# A nanobody against a PTS EIIB type-3 domain

The nanobody covers a surface formed by two helical stretches and their neighbouring loops, where methionine, leucine and phenylalanine side chains lie among small residues with accessible backbone. This surface belongs to a PTS EIIB type-3 domain-containing protein from Bacillota. Every structure and effect described here is predicted, and none rests on a binding measurement.

Target sequence: MAQLKIALFCSGGMSSSLAGANMQKVFDKEGKDVQVDAYDLGMVDEVGDEVDVIMLAPQISWDYDAVKKSFPDKKVIKLTMQEFGSMSGQVLIDRLTKEGIEYE

Starting nanobody: EVQLLESGGGEVQPGGSLRLSCAASGFTVSSAMMSWYRQAPGKQREWVSTIFRDGGIAYAESVKGRFTISRDNAKNTLYLQMSSLRAEDTAVYYCATYIPTEGGRHAEVKEYWGQGTLVTVKP

Computed backbone of the complex, before any changes:
Amino acid sequence: MAQLKIALFCSGGMSSSLAGANMQKVFDKEGKDVQVDAYDLGMVDEVGDEVDVIMLAPQISWDYDAVKKSFPDKKVIKLTMQEFGSMSGQVLIDRLTKEGIEYE
Amino acid sequence: EVQLLESGGGEVQPGGSLRLSCAASGFTVSSAMMSWYRQAPGKQREWVSTIFRDGGIAYAESVKGRFTISRDNAKNTLYLQMSSLRAEDTAVYYCATYIPTEGGRHAEVKEYWGQGTLVTVKP
């Protein structure tokens, strides 16, 4: 299977970069071929077609339906404050599993 | 240098209240993402609450409605107001912050933790 690419979007930089880094650490430790990158919201039109999964931080005013309409063939996840607030890579990865997203 | 010092722990009856403080130095609390965690004896550390730089707030489900996170910029201090306390809230409570390391766009985030303050809810 090809590498899974995940883009995590937030309106500010530090919290999404920390969340993305924590996810990446778990994937790397488990030997999974997954790439997680964090982006500002202004990048969604440039990056959305280049990734398999779009994860949205809960502080974003965009909702799932708006982003899914723009990227109907991508997996779109809007995180809850509880999922995002812990900054736990494993909690975020568990959300991927809950959505049926497969990776190696 | 970044330092965090918790205080305000103690013994309390069920249903009681306590306010924990986390005095910060080496950074400004209003410019940082800060969290409370707790660890009961023999258990893993558990996330309690986070306040983001922009003021967004999150709580673990087990404390939602009973605990309130806040900060006071003049005192450079993070707070956790705990009410309706239960025996299962007994734990050492820690505050934490996450500071980007100096450098570029790819800098890692450094975690800083306080020493903890003990909260005991009597049976």
């Amino acid at each position: 299977m090809a590498q899974l690419k995940i883009a995590l979007f937030c309106s500010g930089g530090m919290s999404s970069s920390l969340a993305g880094a924590n996810m990446q650490k778990v994937f790397d430790k488990e030997g999974k071929d997954v790439q997680v990158d964090a982006y500002d919201l202004g990048m969604v039109d440039e990056v959305g077609d280049e990734v398999d999964v779009i994860m949205l931080a809960p502080q974003i005013s965009w909702d799932y339906d708006a982003v899914k309409k723009s990227f109907p063939d991508k997996k779109v996840i809007k995180l809850t404050m509880q999922e995002f607030g812990s900054m736990s890579g494993q909690v975020l990865i568990d959300r991927l599993t809950k959505e049926g997203i497969e990776y190696e | 240098e970044v330092q965090l010092l918790e205080s305000g722990g103690g013994e309390v009856q069920p249903g009681g209240s306590l306010r924990l403080s986390c005095a910060a130095s080496g950074f400004t609390v209003s410019s940082a993402m800060m969290s409370w965690y707790r660890q009961a004896p023999g258990k893993q550390r558990e996330w309690v609450s986070t306040i983001f730089r922009d003021g967004g707030i999150a709580y673990a489900e087990s404390v939602k409605g009973r605990f309130t996170i806040s900060r006071d910029n003049a005192k450079n201090t993070l707070y956790l107001q705990m009410s309706s306390l239960r025996a299962e809230d007994t734990a050492v409570y820690y505050c934490a912050t996450y500071i980007p390391t100096e450098g570029g766009r790819h800098a890692e985030v450094k975690e800083y933790w306080g020493q903890g303050t003990l909260v005991t809810v009597k049976p």

Numbering is sequential along each chain and follows no antibody scheme. Initially, binder M33, Y37, W47, T50, F52 and A58 cover the target stretch from M81 to M87, while binder Y98, P100 and V109 meet the helix carrying M14 and L18. Each mutant is made from, and compared with, the best design so far, called the baseline.

## CDR2 and the edges of the interface

T50Y, in CDR2, is predicted to be deleterious. The threonine rests against target G85 and hydrogen-bonds to its backbone, whereas the mutant cannot be placed reliably on the target. A tyrosine ring is probably too large for so close an approach, and T50 stays.

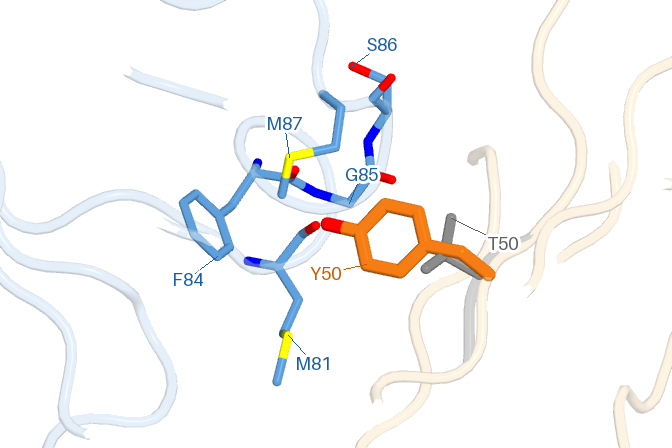
T50Y laid onto the baseline pose near target M81, F84, G85, S86 and M87, with the old side chain gray, the new one orange and target residues blue. Here and below, any dashes link polar atoms that lie close in one sampled model; the text follows the consensus of the predictions, so the two can differ.

The CDR3 edit E108D is predicted to be neutral and is not kept. Neither acid makes a lasting target contact, which may explain the tolerance. Elsewhere, binder H106 gains a hydrogen bond to the backbone of target V36, while framework Y37 loses its bond to the backbone of target S86.

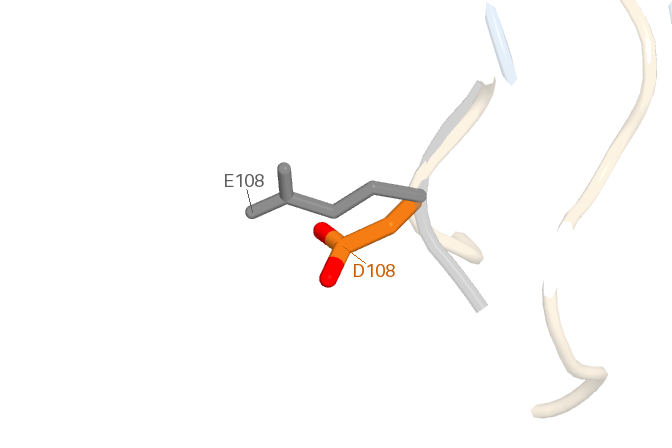
E108D, with no target residue close enough to be drawn.

Together, M33V, I57P and V109T underperform in silico. In the baseline, M33 of CDR1 contacts target M87, I57 of CDR2 grazes target M81, and V109 of CDR3 lies against target L18. The mutant has no dependable pose. Proline might distort CDR2, or threonine might suit the leucine poorly, but the effects cannot be separated.

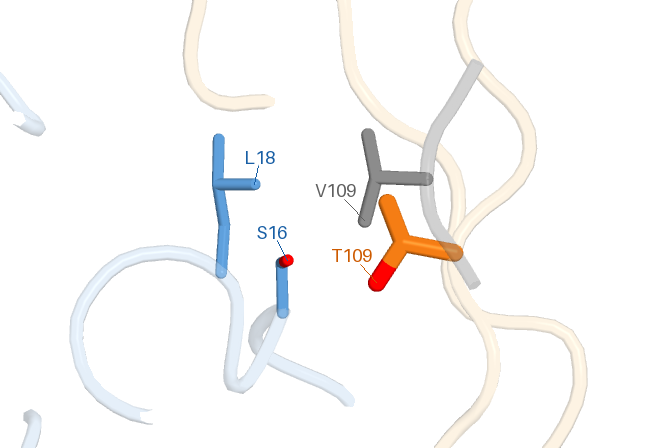
V109T beside target S16 and L18.

G56S outperforms the baseline in silico and is carried forward. Glycine at this CDR2 position has no stable contact, while serine hydrogen-bonds to target Q59 and packs against target M81. A small polar side chain seems to extend the interface enough to outweigh the loss of the bond from binder Y37 to the target S86 backbone.

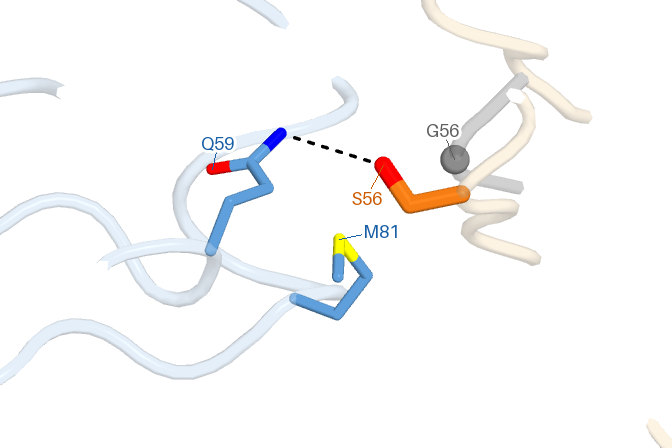
G56S beside target Q59 and M81.

## The hydrophobic patch and its rim

For P100L, in CDR3, the predicted effect is neutral, so proline remains. Both side chains lie against target M14, and the larger leucine finds no additional partner in this setting.

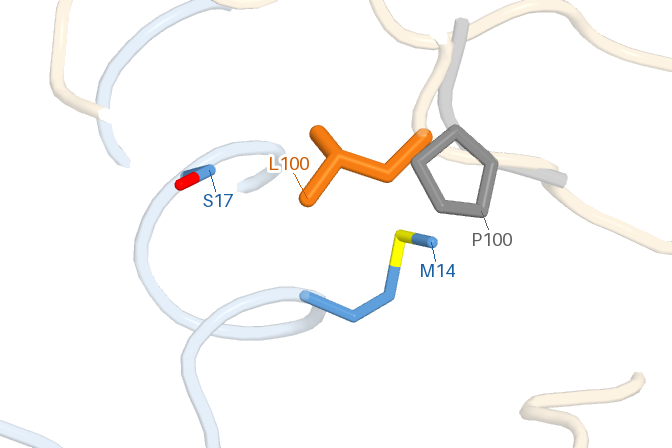
P100L beside target M14 and S17.

Combining M33V, F52L and P100L is predicted to be strongly deleterious. Baseline F52, in CDR2, bridges target S15, M81, F84, G85 and M87, with binder M33 also on M87 and P100 on target M14. No credible complex emerges for the mutant. Shrinking positions 33 and 52 together may leave this patch underfilled.

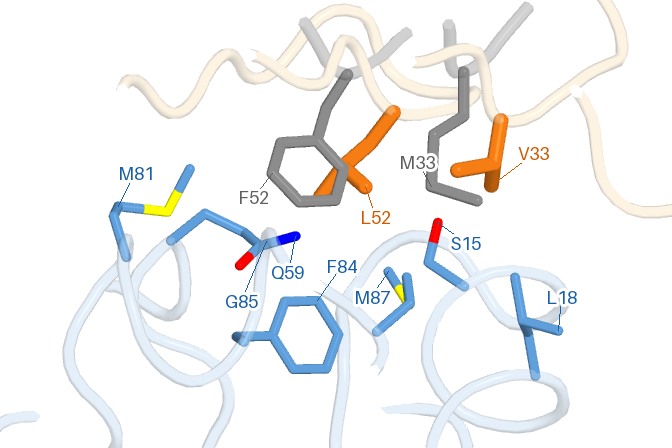
F52L and M33V among target S15, L18, M81, F84, G85 and M87.

A mutant carrying F52L, Y98M and P100L underperforms in silico. L52 keeps target M81 and F84 but gives up S15, G85 and M87. In CDR3, position 98 moves from target L18 to M87, while L100 reaches L18 as well as M14. Framework W47 also loses its hydrogen bond to the target G85 backbone. Poorer coverage around G85 is a plausible cause, though no single edit can be blamed.

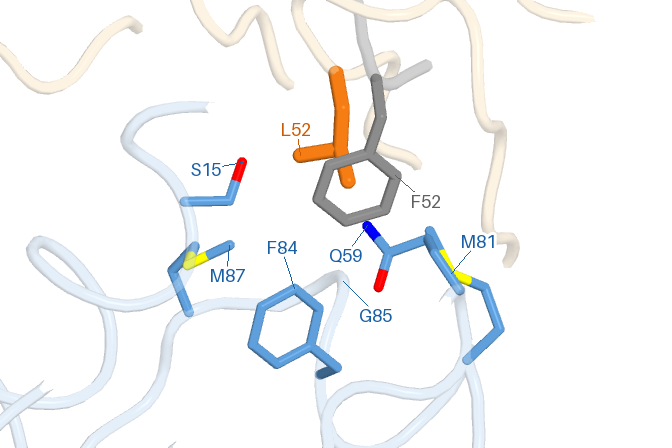
F52L among target S15, Q59, M81, F84, G85 and M87.

S56D, I57L and R105F together underperform by a wide margin in silico, leaving the binding mode uncertain. They replace the serine bonded to target Q59, the isoleucine brushing target M81, and a CDR3 arginine that forms a salt bridge with target D37. Phenylalanine cannot supply that charge pair, and aspartate cannot donate a hydrogen bond as serine does, so either change could contribute.

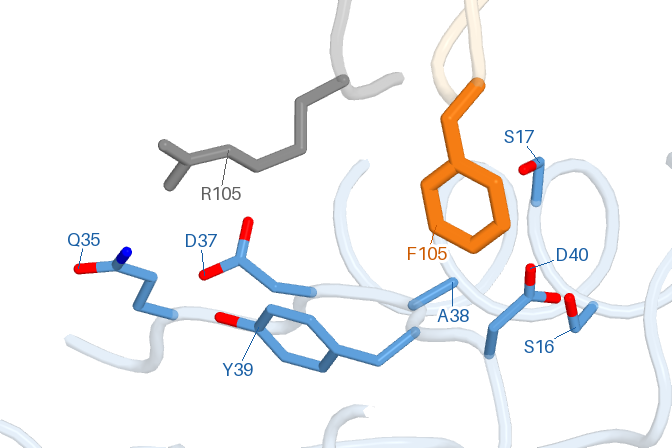
R105F laid onto the baseline pose near target S16, S17, Q35, D37 and Y39.

On its own, Y98M is predicted to be strongly deleterious. Tyrosine rests on target L18, and with methionine there is no trustworthy pose, suggesting that the broad, rigid ring helps seat CDR3. The earlier combination containing Y98M suffers less, perhaps because its L100 also covers L18. The baseline still carries only G56S.

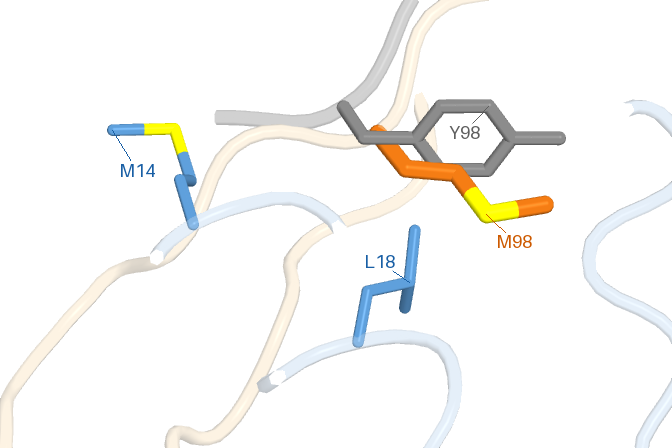
Y98M beside target M14 and L18.

The combination of M33V, I57T and P100L is predicted to be beneficial, and all three edits enter the baseline. V33 retains target M87 and adds L18, L100 extends from target M14 to S17 and L18, and T57 only skims target M81, as isoleucine does. Binder E61 and the backbone of binder Y59 gain hydrogen bonds to target Q82. Binder Y98 picks up target M87, while F52 loses M81 and M87.

Fuller hydrophobic packing around target L18 may explain the gain, but the credit belongs to the combination. P100L alone is neutral, and M33V also appears in mutants that underperform.

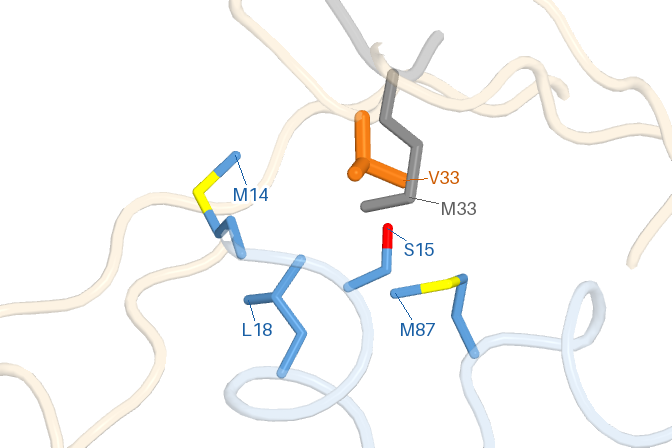
M33V among target M14, S15, L18 and M87.

With F52Y, the design underperforms severely in silico. Phenylalanine fits against target S15, F84 and G85, whereas the tyrosine mutant finds no convincing placement. The site may lack either room or a hydrogen-bond partner for the added hydroxyl.

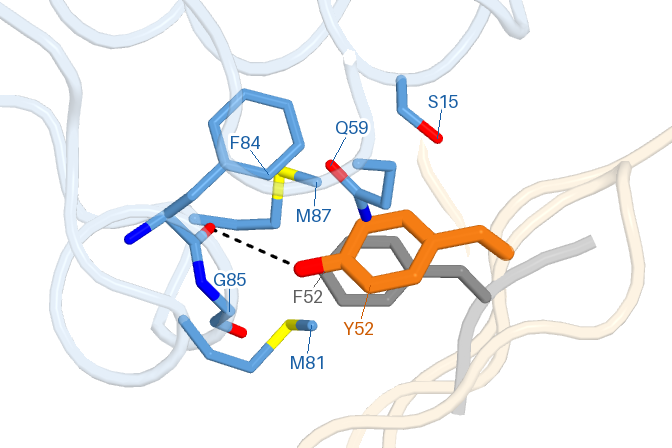
F52Y among target S15, Q59, M81, F84, G85 and M87.

The joint effect of T57G, A58S and A107D is predicted to be strongly deleterious. In the baseline, A58 of CDR2 sits against target M81, T57 brushes the same methionine, and A107 of CDR3 lightly meets target A21. The mutant's pose is too uncertain to interpret. A more flexible CDR2, or polar groups facing nonpolar side chains, could be responsible.

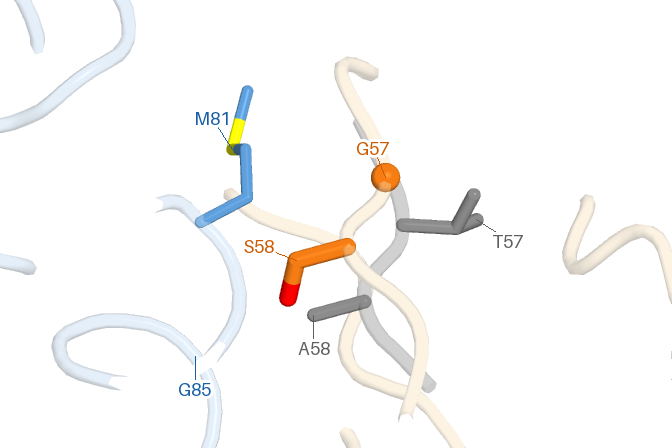
A58S and T57G beside target M81 and G85.

## The target's M14 helix and Q59 loop

R53E, in CDR2, outperforms in silico and joins the baseline. Arginine simply leans on target M14. Glutamate packs against target M14 and S15, hydrogen-bonds to the backbone of both, and also bonds to the S15 side chain. Binder V33 gains contact with S15 too. These target residues lie at the start of a helix, where free backbone NH groups typically welcome a carboxylate, so helix capping is a likely explanation.

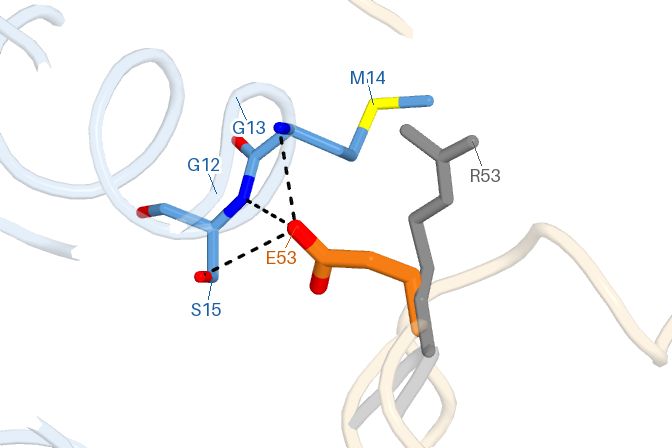
R53E beside target G12, G13, M14 and S15.

S56H is predicted to be neutral, and serine is retained. Histidine exchanges the hydrogen bond to target Q59 for packing against Q59 and M81, while binder E53 adds contact with target G13. The extra packing appears to roughly offset the lost bond.

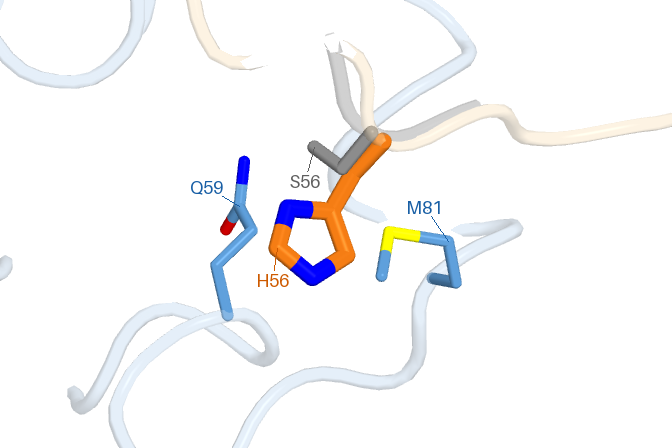
S56H beside target Q59 and M81.

In silico, L100V underperforms by a large margin. In the current baseline, leucine contacts target S17 and L18. Valine keeps both and adds M14, and binder R105 gains packing and a hydrogen bond with target Q35. These contacts do not explain the decline, and leucine stays.

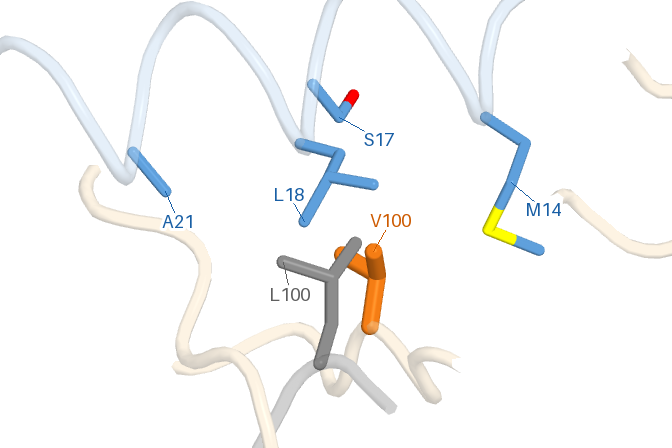
L100V beside target M14, S17, L18 and A21.

Making F52L, S56R and L100I together is predicted to be strongly deleterious. L52 keeps target M81 and F84 and adds Q59, but loses S15 and G85. R56 lies against target Q59 without serine's hydrogen bond, and I100 has the same partners as leucine. Binder W47 loses its bond to the target G85 backbone, as in the other F52L mutant with an interpretable pose. This hints that the ring supports that region, although F52L is never tested alone.

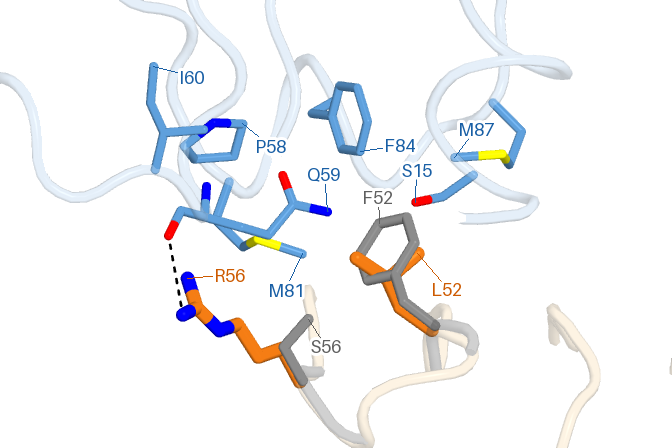
F52L and S56R among target S15, P58, Q59, I60, M81, F84 and M87.

## The whole interface

The best design carries M33V, R53E, G56S, I57T and P100L. It far outperforms the starting nanobody in silico, and its interface is predicted with moderate confidence.

Final nanobody: EVQLLESGGGEVQPGGSLRLSCAASGFTVSSAVMSWYRQAPGKQREWVSTIFEDGSTAYAESVKGRFTISRDNAKNTLYLQMSSLRAEDTAVYYCATYILTEGGRHAEVKEYWGQGTLVTVKP

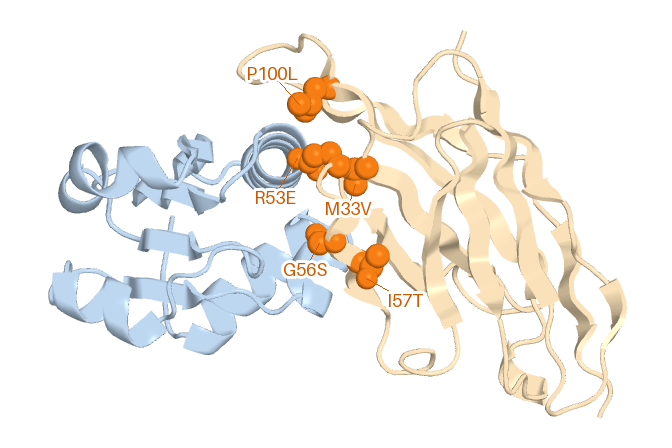
The final complex, with the target pale blue, the binder pale orange and side chains that differ from the start as orange spheres.

Along target M81 to M87, the predictions favor a close fit: binder W47 and a compact T50 bonded to the G85 backbone, phenylalanine at 52, and a small nonpolar A58 on M81. Polar contacts border this patch, with binder E61 and the Y59 backbone engaging target Q82, and serine or histidine at 56 meeting target Q59.

At the other helix, they favor glutamate at binder position 53 to cap target M14 and S15, and a hydrophobic cluster of binder V33, Y98, L100 and V109 around target L18. The benefit of introducing V33 and L100 is seen only together with T57.

Single edits argue against tyrosine at binder position 50 or 52, methionine at 98 and valine at 100. Leucine at 52, proline or glycine at 57, and removal of the R105 salt bridge also look unfavorable, though that evidence comes only from combined edits.